# Design review: an antibody Fv against a Geoalkalibacter HPt domain

An arginine next to the target's C-terminus is the landmark of this site: in the starting model, acidic and amide side chains from the antibody's CDR-H2 gather around it. The target is an HPt domain-containing protein from Geoalkalibacter, and the binder is an Fv made of a VH and a VL chain. Every structure and every verdict on binding here is predicted from a modelled interface, not measured.

Target sequence: MSSNTLPPPVDLTDLIEDLGSQKSVISSLIEQFNIDCPRYVRTLNEAICQKDGAKIEKTAHSMKSLLGIFQALQAYALAEEVEQRGRENKFEGIDALAVELNQEVERVQTYLARF

Starting design: VH: QVQLVQSGAEVKKPGASVKVSCKASGYTFELLQIHWVRQAPGQGLEYMGWILNDNGEANYAQKFQGRVTMTRDTSISTVYMEVRRLRSDDTAVYYCATLGNRLNVWGQGTLVTVSS VL: DIVMTQSPSSLSASVGDRVTITCRASQNVYKNLHWYQHEPGKAPKLLIYAASNLGGGVTSRFSGSGSGTDFTLTISTLQPEDFATYYCLQRFGAIYTFGGGTKVDIK

Here is the predicted structure of the unmutated complex.
Amino acid sequence: MSSNTLPPPVDLTDLIEDLGSQKSVISSLIEQFNIDCPRYVRTLNEAICQKDGAKIEKTAHSMKSLLGIFQALQAYALAEEVEQRGRENKFEGIDALAVELNQEVERVQTYLARF
Amino acid sequence: QVQLVQSGAEVKKPGASVKVSCKASGYTFELLQIHWVRQAPGQGLEYMGWILNDNGEANYAQKFQGRVTMTRDTSISTVYMEVRRLRSDDTAVYYCATLGNRLNVWGQGTLVTVSS
Amino acid sequence: DIVMTQSPSSLSASVGDRVTITCRASQNVYKNLHWYQHEPGKAPKLLIYAASNLGGGVTSRFSGSGSGTDFTLTISTLQPEDFATYYCLQRFGAIYTFGGGTKVDIK
């Protein structure tokens, strides 16, 4: 009965328009995301623990690139805020922000696994 | 390119149901999210809801909860939108639309007329 | 649902005019806003997606700006084919919502 299901966390318009007949290429992009993204999540968590602002910034920037392929706009926005905080060395509350980012990234991975 | 072709116009009496089909021609039906939008005469565009073609999960605007059902048949690359207990104010052109959340590809529209 | 307030509801303009249409969201939608052109008897046409990106095949006379709650569609030099109704659509909420539309009529 509930109508409160969240919308898909990605937008596949560009991929379908650009690669629509190349399903194996789309699958390869998803596979690469699933390899790289957990590694970036681990690297980000380590950098936060170390309060290494430069590494936080660089890692979040790399995550944005991956998230952009699938236009995962919510995760992208969270990564962008993490990136900015790393750039400015503002670590207050960054653990909570990273949890939100990691949860949204997991939602993206779960959604893409449907394909 | 993905194309959406809808079923033809329908005339219904109040209290009946209507089921509009939207056939997607394209490479990756299961990747599509199909949106439904209507426009009553003299009115603006009204968003109705969406369906995900891979598993049939759907979500409906509050106004349509309980009266509208969206389903799909992957074997013929077709989505259906059904409105039950029709009223005269359900008279509208009904559109399906896709790609992702941009709605940049639209069906041609289906006029549903509800009259006594 | 997120309410989209679009203004003006109608306007009259001449070929060559600069036209500006606004939408305001009842809550922050970030850049999750699209603009559509709709002519009677045709399906809507995507003009701008994600606040400022030009849709495929759309002339650069159209531009979009804004983020958060306030958004603007601009037609730099109105052409005869631009007399239509324009809608914003927010795609942030669980259910998307259109603005009320802006009808652009010939003066």

Numbering runs sequentially along each chain rather than by an antibody scheme. Binder residues carry VH or VL, and numbered residues without either, such as the landmark Arg114, belong to the target. Each variant is made from, and compared with, the best design so far, called the incumbent.

## CDR-L3 and CDR-H2 at the target's two ends

Changing VL glycine 93 to leucine brings a large predicted loss, and the starting design remains the incumbent. This CDR-L3 glycine only grazes the target's Pro7, and with leucine the complex has no reliable pose. There may be no room for a side chain, or the loop may need glycine's backbone freedom.

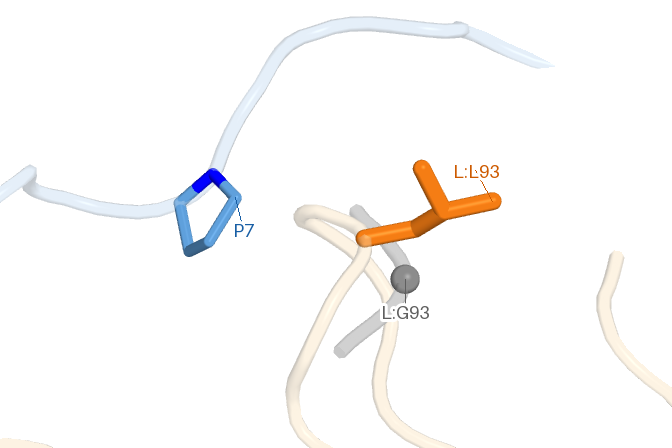
VL glycine 93 to leucine beside target Pro7, with the old side chain in gray, the new one in orange and target residues in blue. Dashes in these pictures mark polar contacts in a single prediction; the text follows the consensus of the predictions, so the two can differ.

With VH aspartate 54 to tryptophan, the Fv is predicted to bind far more weakly, so the aspartate stays. It forms a salt bridge from CDR-H2 to Arg114 and rests against Phe115, whereas the variant cannot be placed with confidence. Tryptophan removes the charge that complements the arginine and adds considerable bulk, and either could be responsible.

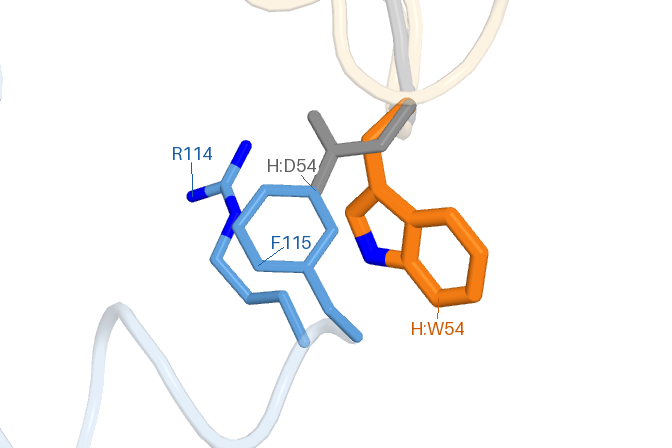
VH aspartate 54 to tryptophan near target Arg114 and Phe115, with the variant laid onto the earlier design's pose.

## The base of CDR-H3 and Glu17

The edit of VH asparagine 104 to aspartate weakens the modelled interaction and is dropped. Asparagine hydrogen-bonds to the target's Glu17. Aspartate has nearly the same shape but puts a negative charge beside that carboxylate, making repulsion the likely cause.

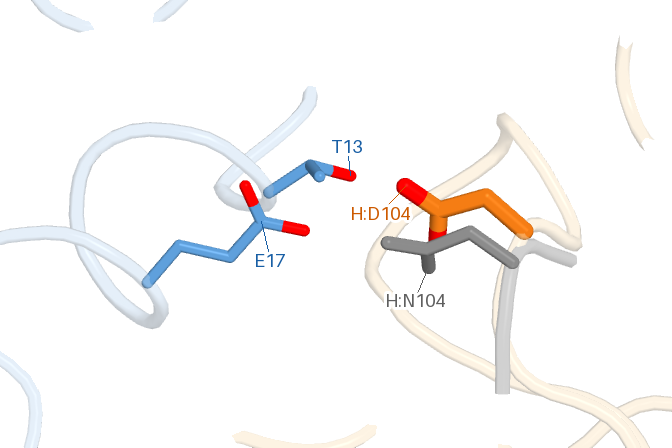
VH asparagine 104 to aspartate, with target Thr13 and Glu17.

Changing VH asparagine 104 to threonine gives a predicted gain, and this variant becomes the incumbent. Threonine gives up the hydrogen bond and only brushes Thr13 and Glu17, while the backbone of VH Asn101 gains a hydrogen bond to Asp11. The original bond to Glu17 therefore looks dispensable. A small, neutral, beta-branched residue may help by shaping the loop without bringing charge near the glutamate.

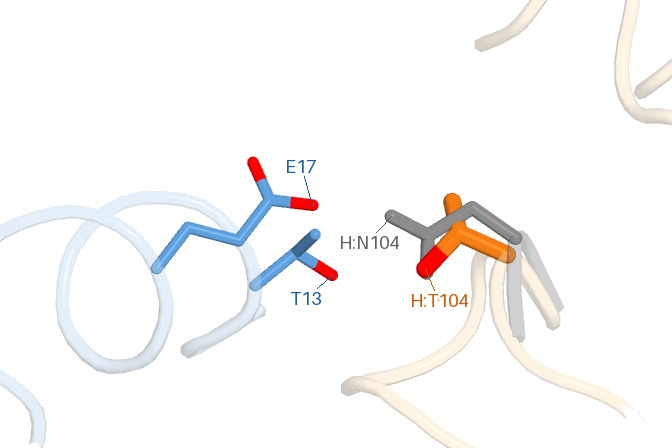
VH asparagine 104 to threonine, with target Thr13 and Glu17.

## The nonpolar spots at Pro8 and Leu73

The modelled interaction for VH leucine 52 to valine is much weaker, and leucine is retained. In the incumbent it lies against the ring of Pro8; with valine, no dependable arrangement emerges. Valine is shorter and branches closer to the backbone, which suggests that hydrophobicity alone is not enough in this pose.

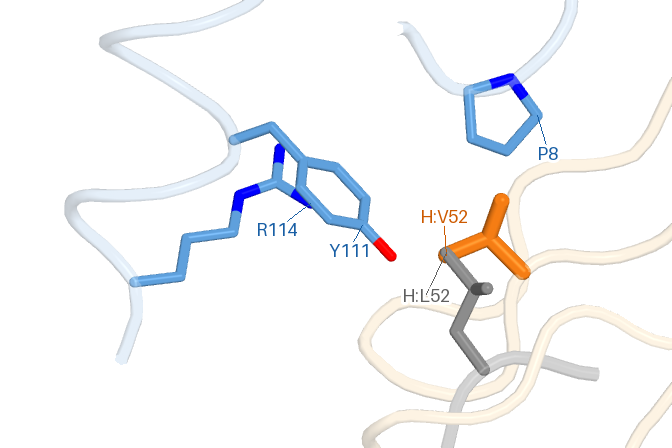
VH leucine 52 to valine among target Pro8, Tyr111 and Arg114.

For VL asparagine 32 to arginine, the result is a large predicted loss that leaves the incumbent in place. The CDR-L1 asparagine makes only glancing contact with Leu73, and the arginine variant has no trustworthy pose. A long, charged side chain may be hard to accommodate beside that leucine, though there are no new contacts to confirm it.

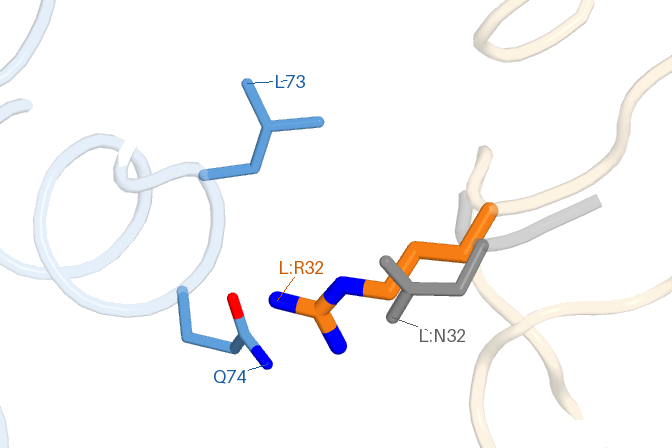
VL asparagine 32 to arginine beside target Leu73 and Gln74.

The variant carrying VH leucine 52 to phenylalanine is predicted to bind far more weakly and is set aside. Leucine's contact with Pro8 again gives way to an uncertain placement. With both a smaller and a larger hydrophobic residue disfavored, this incumbent's pose appears sensitive to side-chain shape here.

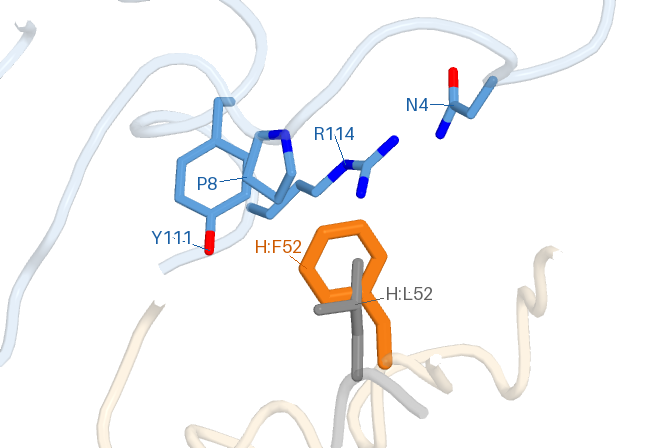
VH leucine 52 to phenylalanine, with target Asn4, Pro8, Tyr111 and Arg114.

## CDR-H3 along the acidic helix

With VH leucine 103 to asparagine, the modelled interaction gets stronger, and the edit joins VH Thr104 in the incumbent. Leucine has no consistent contact with the target. Asparagine hydrogen-bonds to Asp14 through both backbone and side chain and lies against Glu17. An amide that donates hydrogen bonds plausibly suits this run of carboxylates better than a hydrocarbon does.

The pose also shifts. VH Val2 now meets Glu17 through packing and a backbone hydrogen bond, and VH Leu31 reaches Leu12. In exchange, VH Trp50 leaves Thr5, VH Asn59 loses its hydrogen bond to the Thr5 backbone, and VH Glu57 loses its salt bridge with Arg114. The predicted gain may reflect this whole rearrangement.

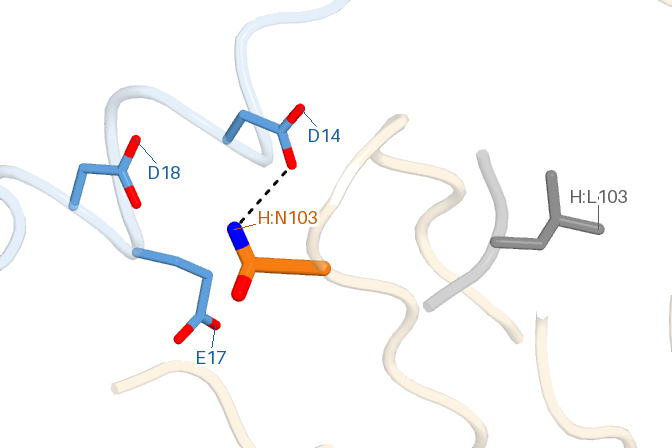
VH leucine 103 to asparagine by target Asp14, Glu17 and Asp18, with the old binder laid onto the new pose.

## Pro8 and Leu73 in the shifted pose

Made on this incumbent, VH leucine 52 to phenylalanine leaves predicted binding about the same and is not adopted. Leucine now touches Pro8 and Tyr111. Phenylalanine keeps these and adds Pro9, while VH Gln33 loses contact with Asp11. The shifted pose seems to have room for the ring, a reminder that an edit's effect depends on the design that receives it.

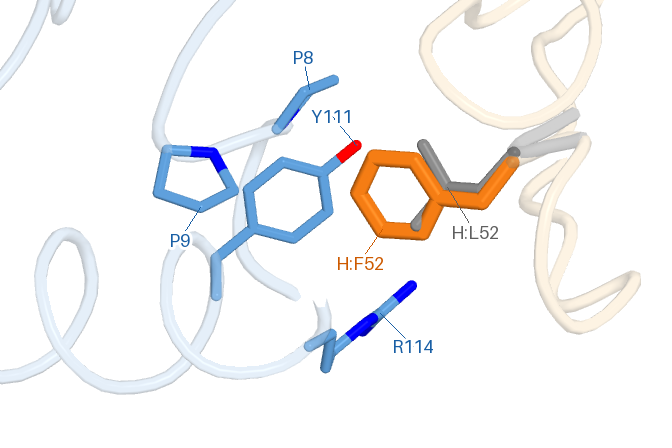
VH leucine 52 to phenylalanine, with target Pro8, Pro9, Tyr111 and Arg114.

Lengthening VL asparagine 32 to glutamine yields no clear predicted change, so asparagine stays. In this pose either amide hydrogen-bonds to the backbone of Leu73 and sits against that residue. VL Phe92 picks up a contact with Ala77 in the variant, but glutamine itself appears simply to do the same job.

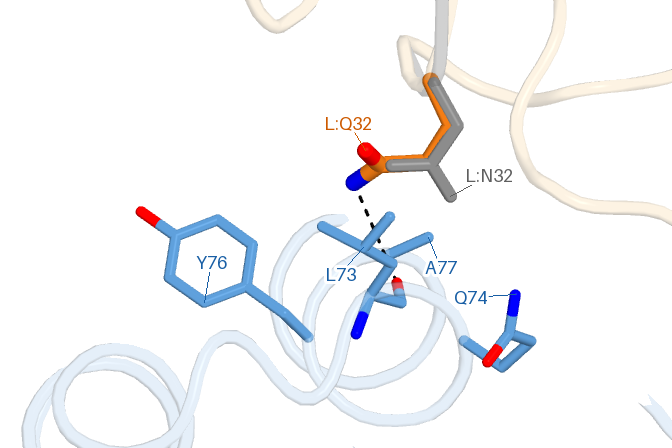
VL asparagine 32 to glutamine near target Leu73, Gln74, Tyr76 and Ala77.

## CDR-H3 between Thr13 and Gln71

After VH threonine 98 to serine, the modelled interaction is essentially unchanged, as is the incumbent. Threonine rests against the target's Thr13, whereas serine hydrogen-bonds to it. Giving up the methyl group for a polar contact looks like an even trade.

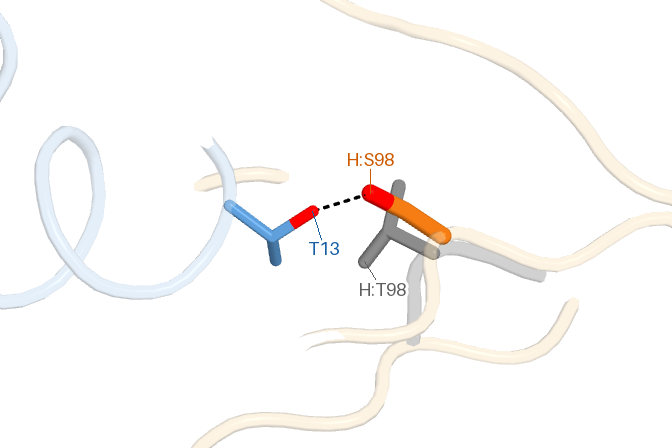
VH threonine 98 to serine beside target Thr13.

Changing VH glycine 100 to leucine causes a large predicted loss, and glycine is kept. It sits in light contact with Thr13, Asp14 and Gln71. Leucine instead presses on Asp11, and VH Gln33 gains a hydrogen bond to Tyr111. However, the neighbors lose backbone hydrogen bonds: VH Leu99 to Gln71, and VH Asn101 to Asp14 and Gln71. Glycine probably lets the loop lie close enough to form them, so its own sparse contacts understate its role.

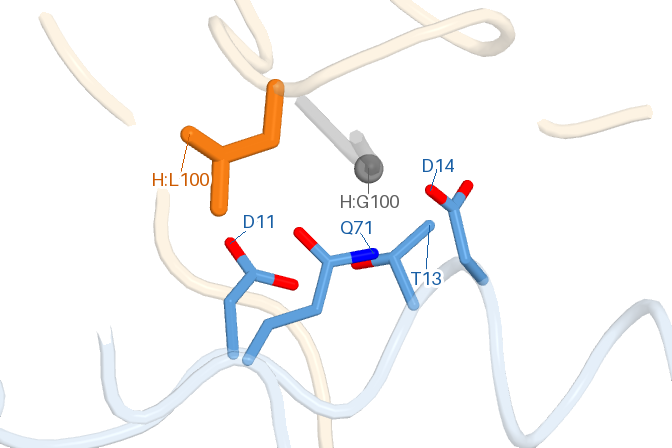
VH glycine 100 to leucine among target Asp11, Thr13, Asp14 and Gln71.

## CDR-L3 on the Gln74 helix

With VL phenylalanine 92 to tryptophan, the Fv is predicted to bind more tightly and takes over as the incumbent. Phenylalanine lies against Gln74 and makes a backbone hydrogen bond to it. Tryptophan preserves that arrangement and extends over Ala77 and Leu78, while elsewhere VH Tyr27 gains contact with Ile16. The larger indole likely helps by covering more of this helix's nonpolar surface.

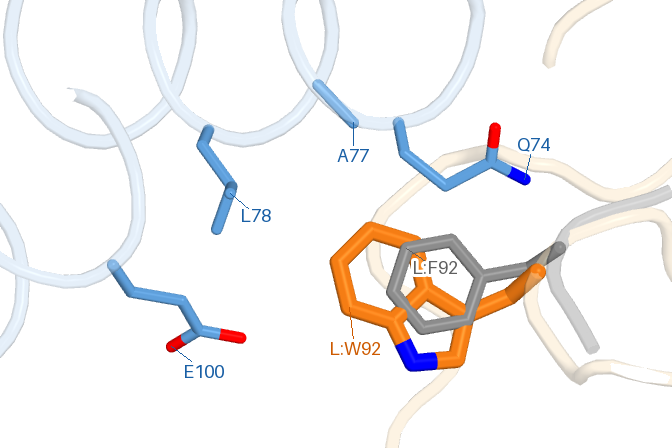
VL phenylalanine 92 to tryptophan, with target Gln74, Ala77, Leu78 and Glu100.

## CDR-H1 from Ile16 to the proline loop

The edit of VH leucine 31 to glutamine makes little difference to predicted binding and is not carried forward. Leucine touches a hydrophobic cluster of Leu12, Ile16 and Phe115. Glutamine loses Ile16 but keeps the others, perhaps because its methylene groups supply enough nonpolar surface.

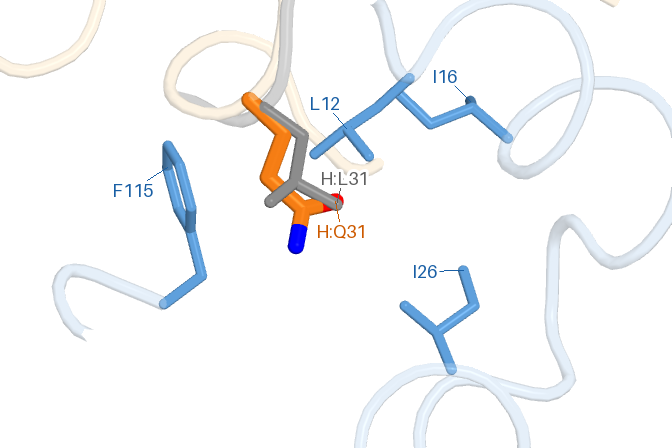
VH leucine 31 to glutamine near target Leu12, Ile16, Ile26 and Phe115.

For VH leucine 31 to asparagine, the modelled interaction also holds level, and leucine remains. The shorter amide retains Ile16 and Phe115 but gives up Leu12. Although the surface is hydrophobic, this position does not appear to demand a hydrophobic residue.

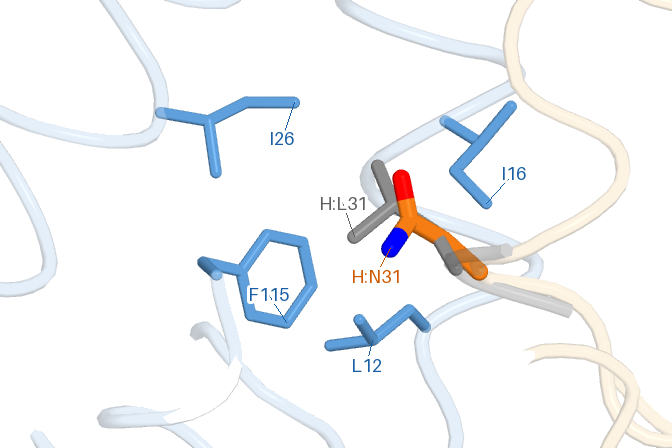
VH leucine 31 to asparagine near target Leu12, Ile16, Ile26 and Phe115.

Changing VH tyrosine 27 to phenylalanine produces neither a predicted gain nor a loss, and the incumbent stands. Both rings contact Ile16. Phenylalanine also meets Gly20 and Ser21, while VH Asn59 stops packing against Asn4. The tyrosine hydroxyl seems to contribute little.

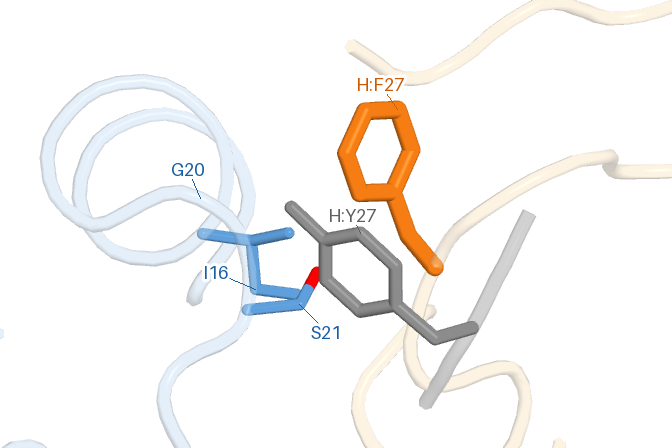
VH tyrosine 27 to phenylalanine beside target Ile16, Gly20 and Ser21.

The variant with VH glutamine 33 to tyrosine is predicted to bind about as tightly as the incumbent and does not replace it. Glutamine lies against Pro8 and Asp11 and hydrogen-bonds to the Val10 backbone; tyrosine instead rests on Pro8, Pro9 and Tyr111. Hydrogen bonds appear from the VH Leu31 backbone to Tyr111 and from VH Thr98 to Thr13, and VL Tyr96 reaches Pro8. Meanwhile VH Trp50 loses Pro7 and VH Leu52 loses Pro8, so the changes may simply offset one another.

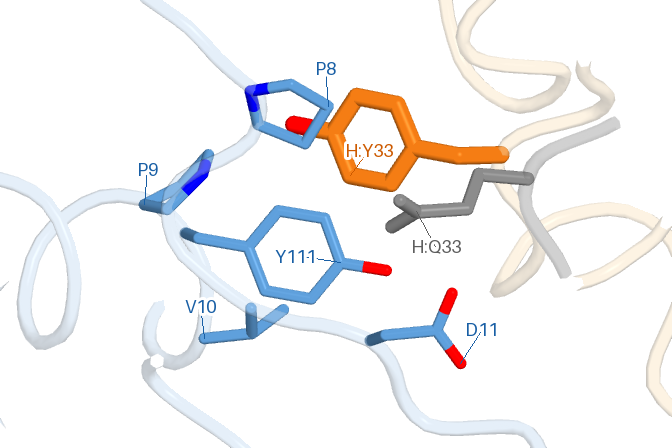
VH glutamine 33 to tyrosine among target Pro8, Pro9, Val10, Asp11 and Tyr111.

## The whole interface

The best design overall combines VH asparagine 104 to threonine, VH leucine 103 to asparagine and VL phenylalanine 92 to tryptophan. It is predicted to bind far more tightly than the start, and its interface is modelled with confidence.

Final design: VH: QVQLVQSGAEVKKPGASVKVSCKASGYTFELLQIHWVRQAPGQGLEYMGWILNDNGEANYAQKFQGRVTMTRDTSISTVYMEVRRLRSDDTAVYYCATLGNRNTVWGQGTLVTVSS VL: DIVMTQSPSSLSASVGDRVTITCRASQNVYKNLHWYQHEPGKAPKLLIYAASNLGGGVTSRFSGSGSGTDFTLTISTLQPEDFATYYCLQRWGAIYTFGGGTKVDIK

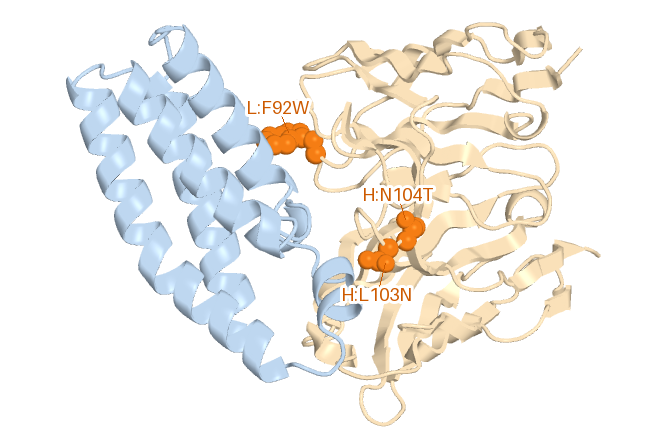
The whole final complex, with the target in pale blue, the binder in pale orange and the side chains that differ from the start as orange spheres.

## What this target wants from a binder

Along the acidic helix, the predictions favor a close-fitting CDR-H3 rich in hydrogen-bond donors: glycine at VH 100, asparagine at VH 103 facing Asp14, and a small, neutral threonine at VH 104. VH Asn101 bonds to Asp14 and Gln71, VH Arg102 pairs with Asp14 and Asp18, and nearby VL Arg91 pairs with Asp11, although no edit tests these residues.

On the flanks, they favor a broad aromatic at VL 92 over Gln74, Ala77 and Leu78, and an amide at VL 32 for the Leu73 backbone. Aspartate at VH 54 complements Arg114. Leucine at VH 52 suits Pro8 in both poses, while phenylalanine is tolerated only in the shifted one. VH 27, 31, 33 and 98 accept the alternatives tried without predicted benefit.

The predictions argue against leucine in place of VH Gly100 or VL Gly93, a negative charge at VH 104 beside Glu17, tryptophan at VH 54, valine at VH 52 and arginine at VL 32. Apart from VH 100, these cautions come from before the pose shift, so they apply most firmly to that earlier geometry.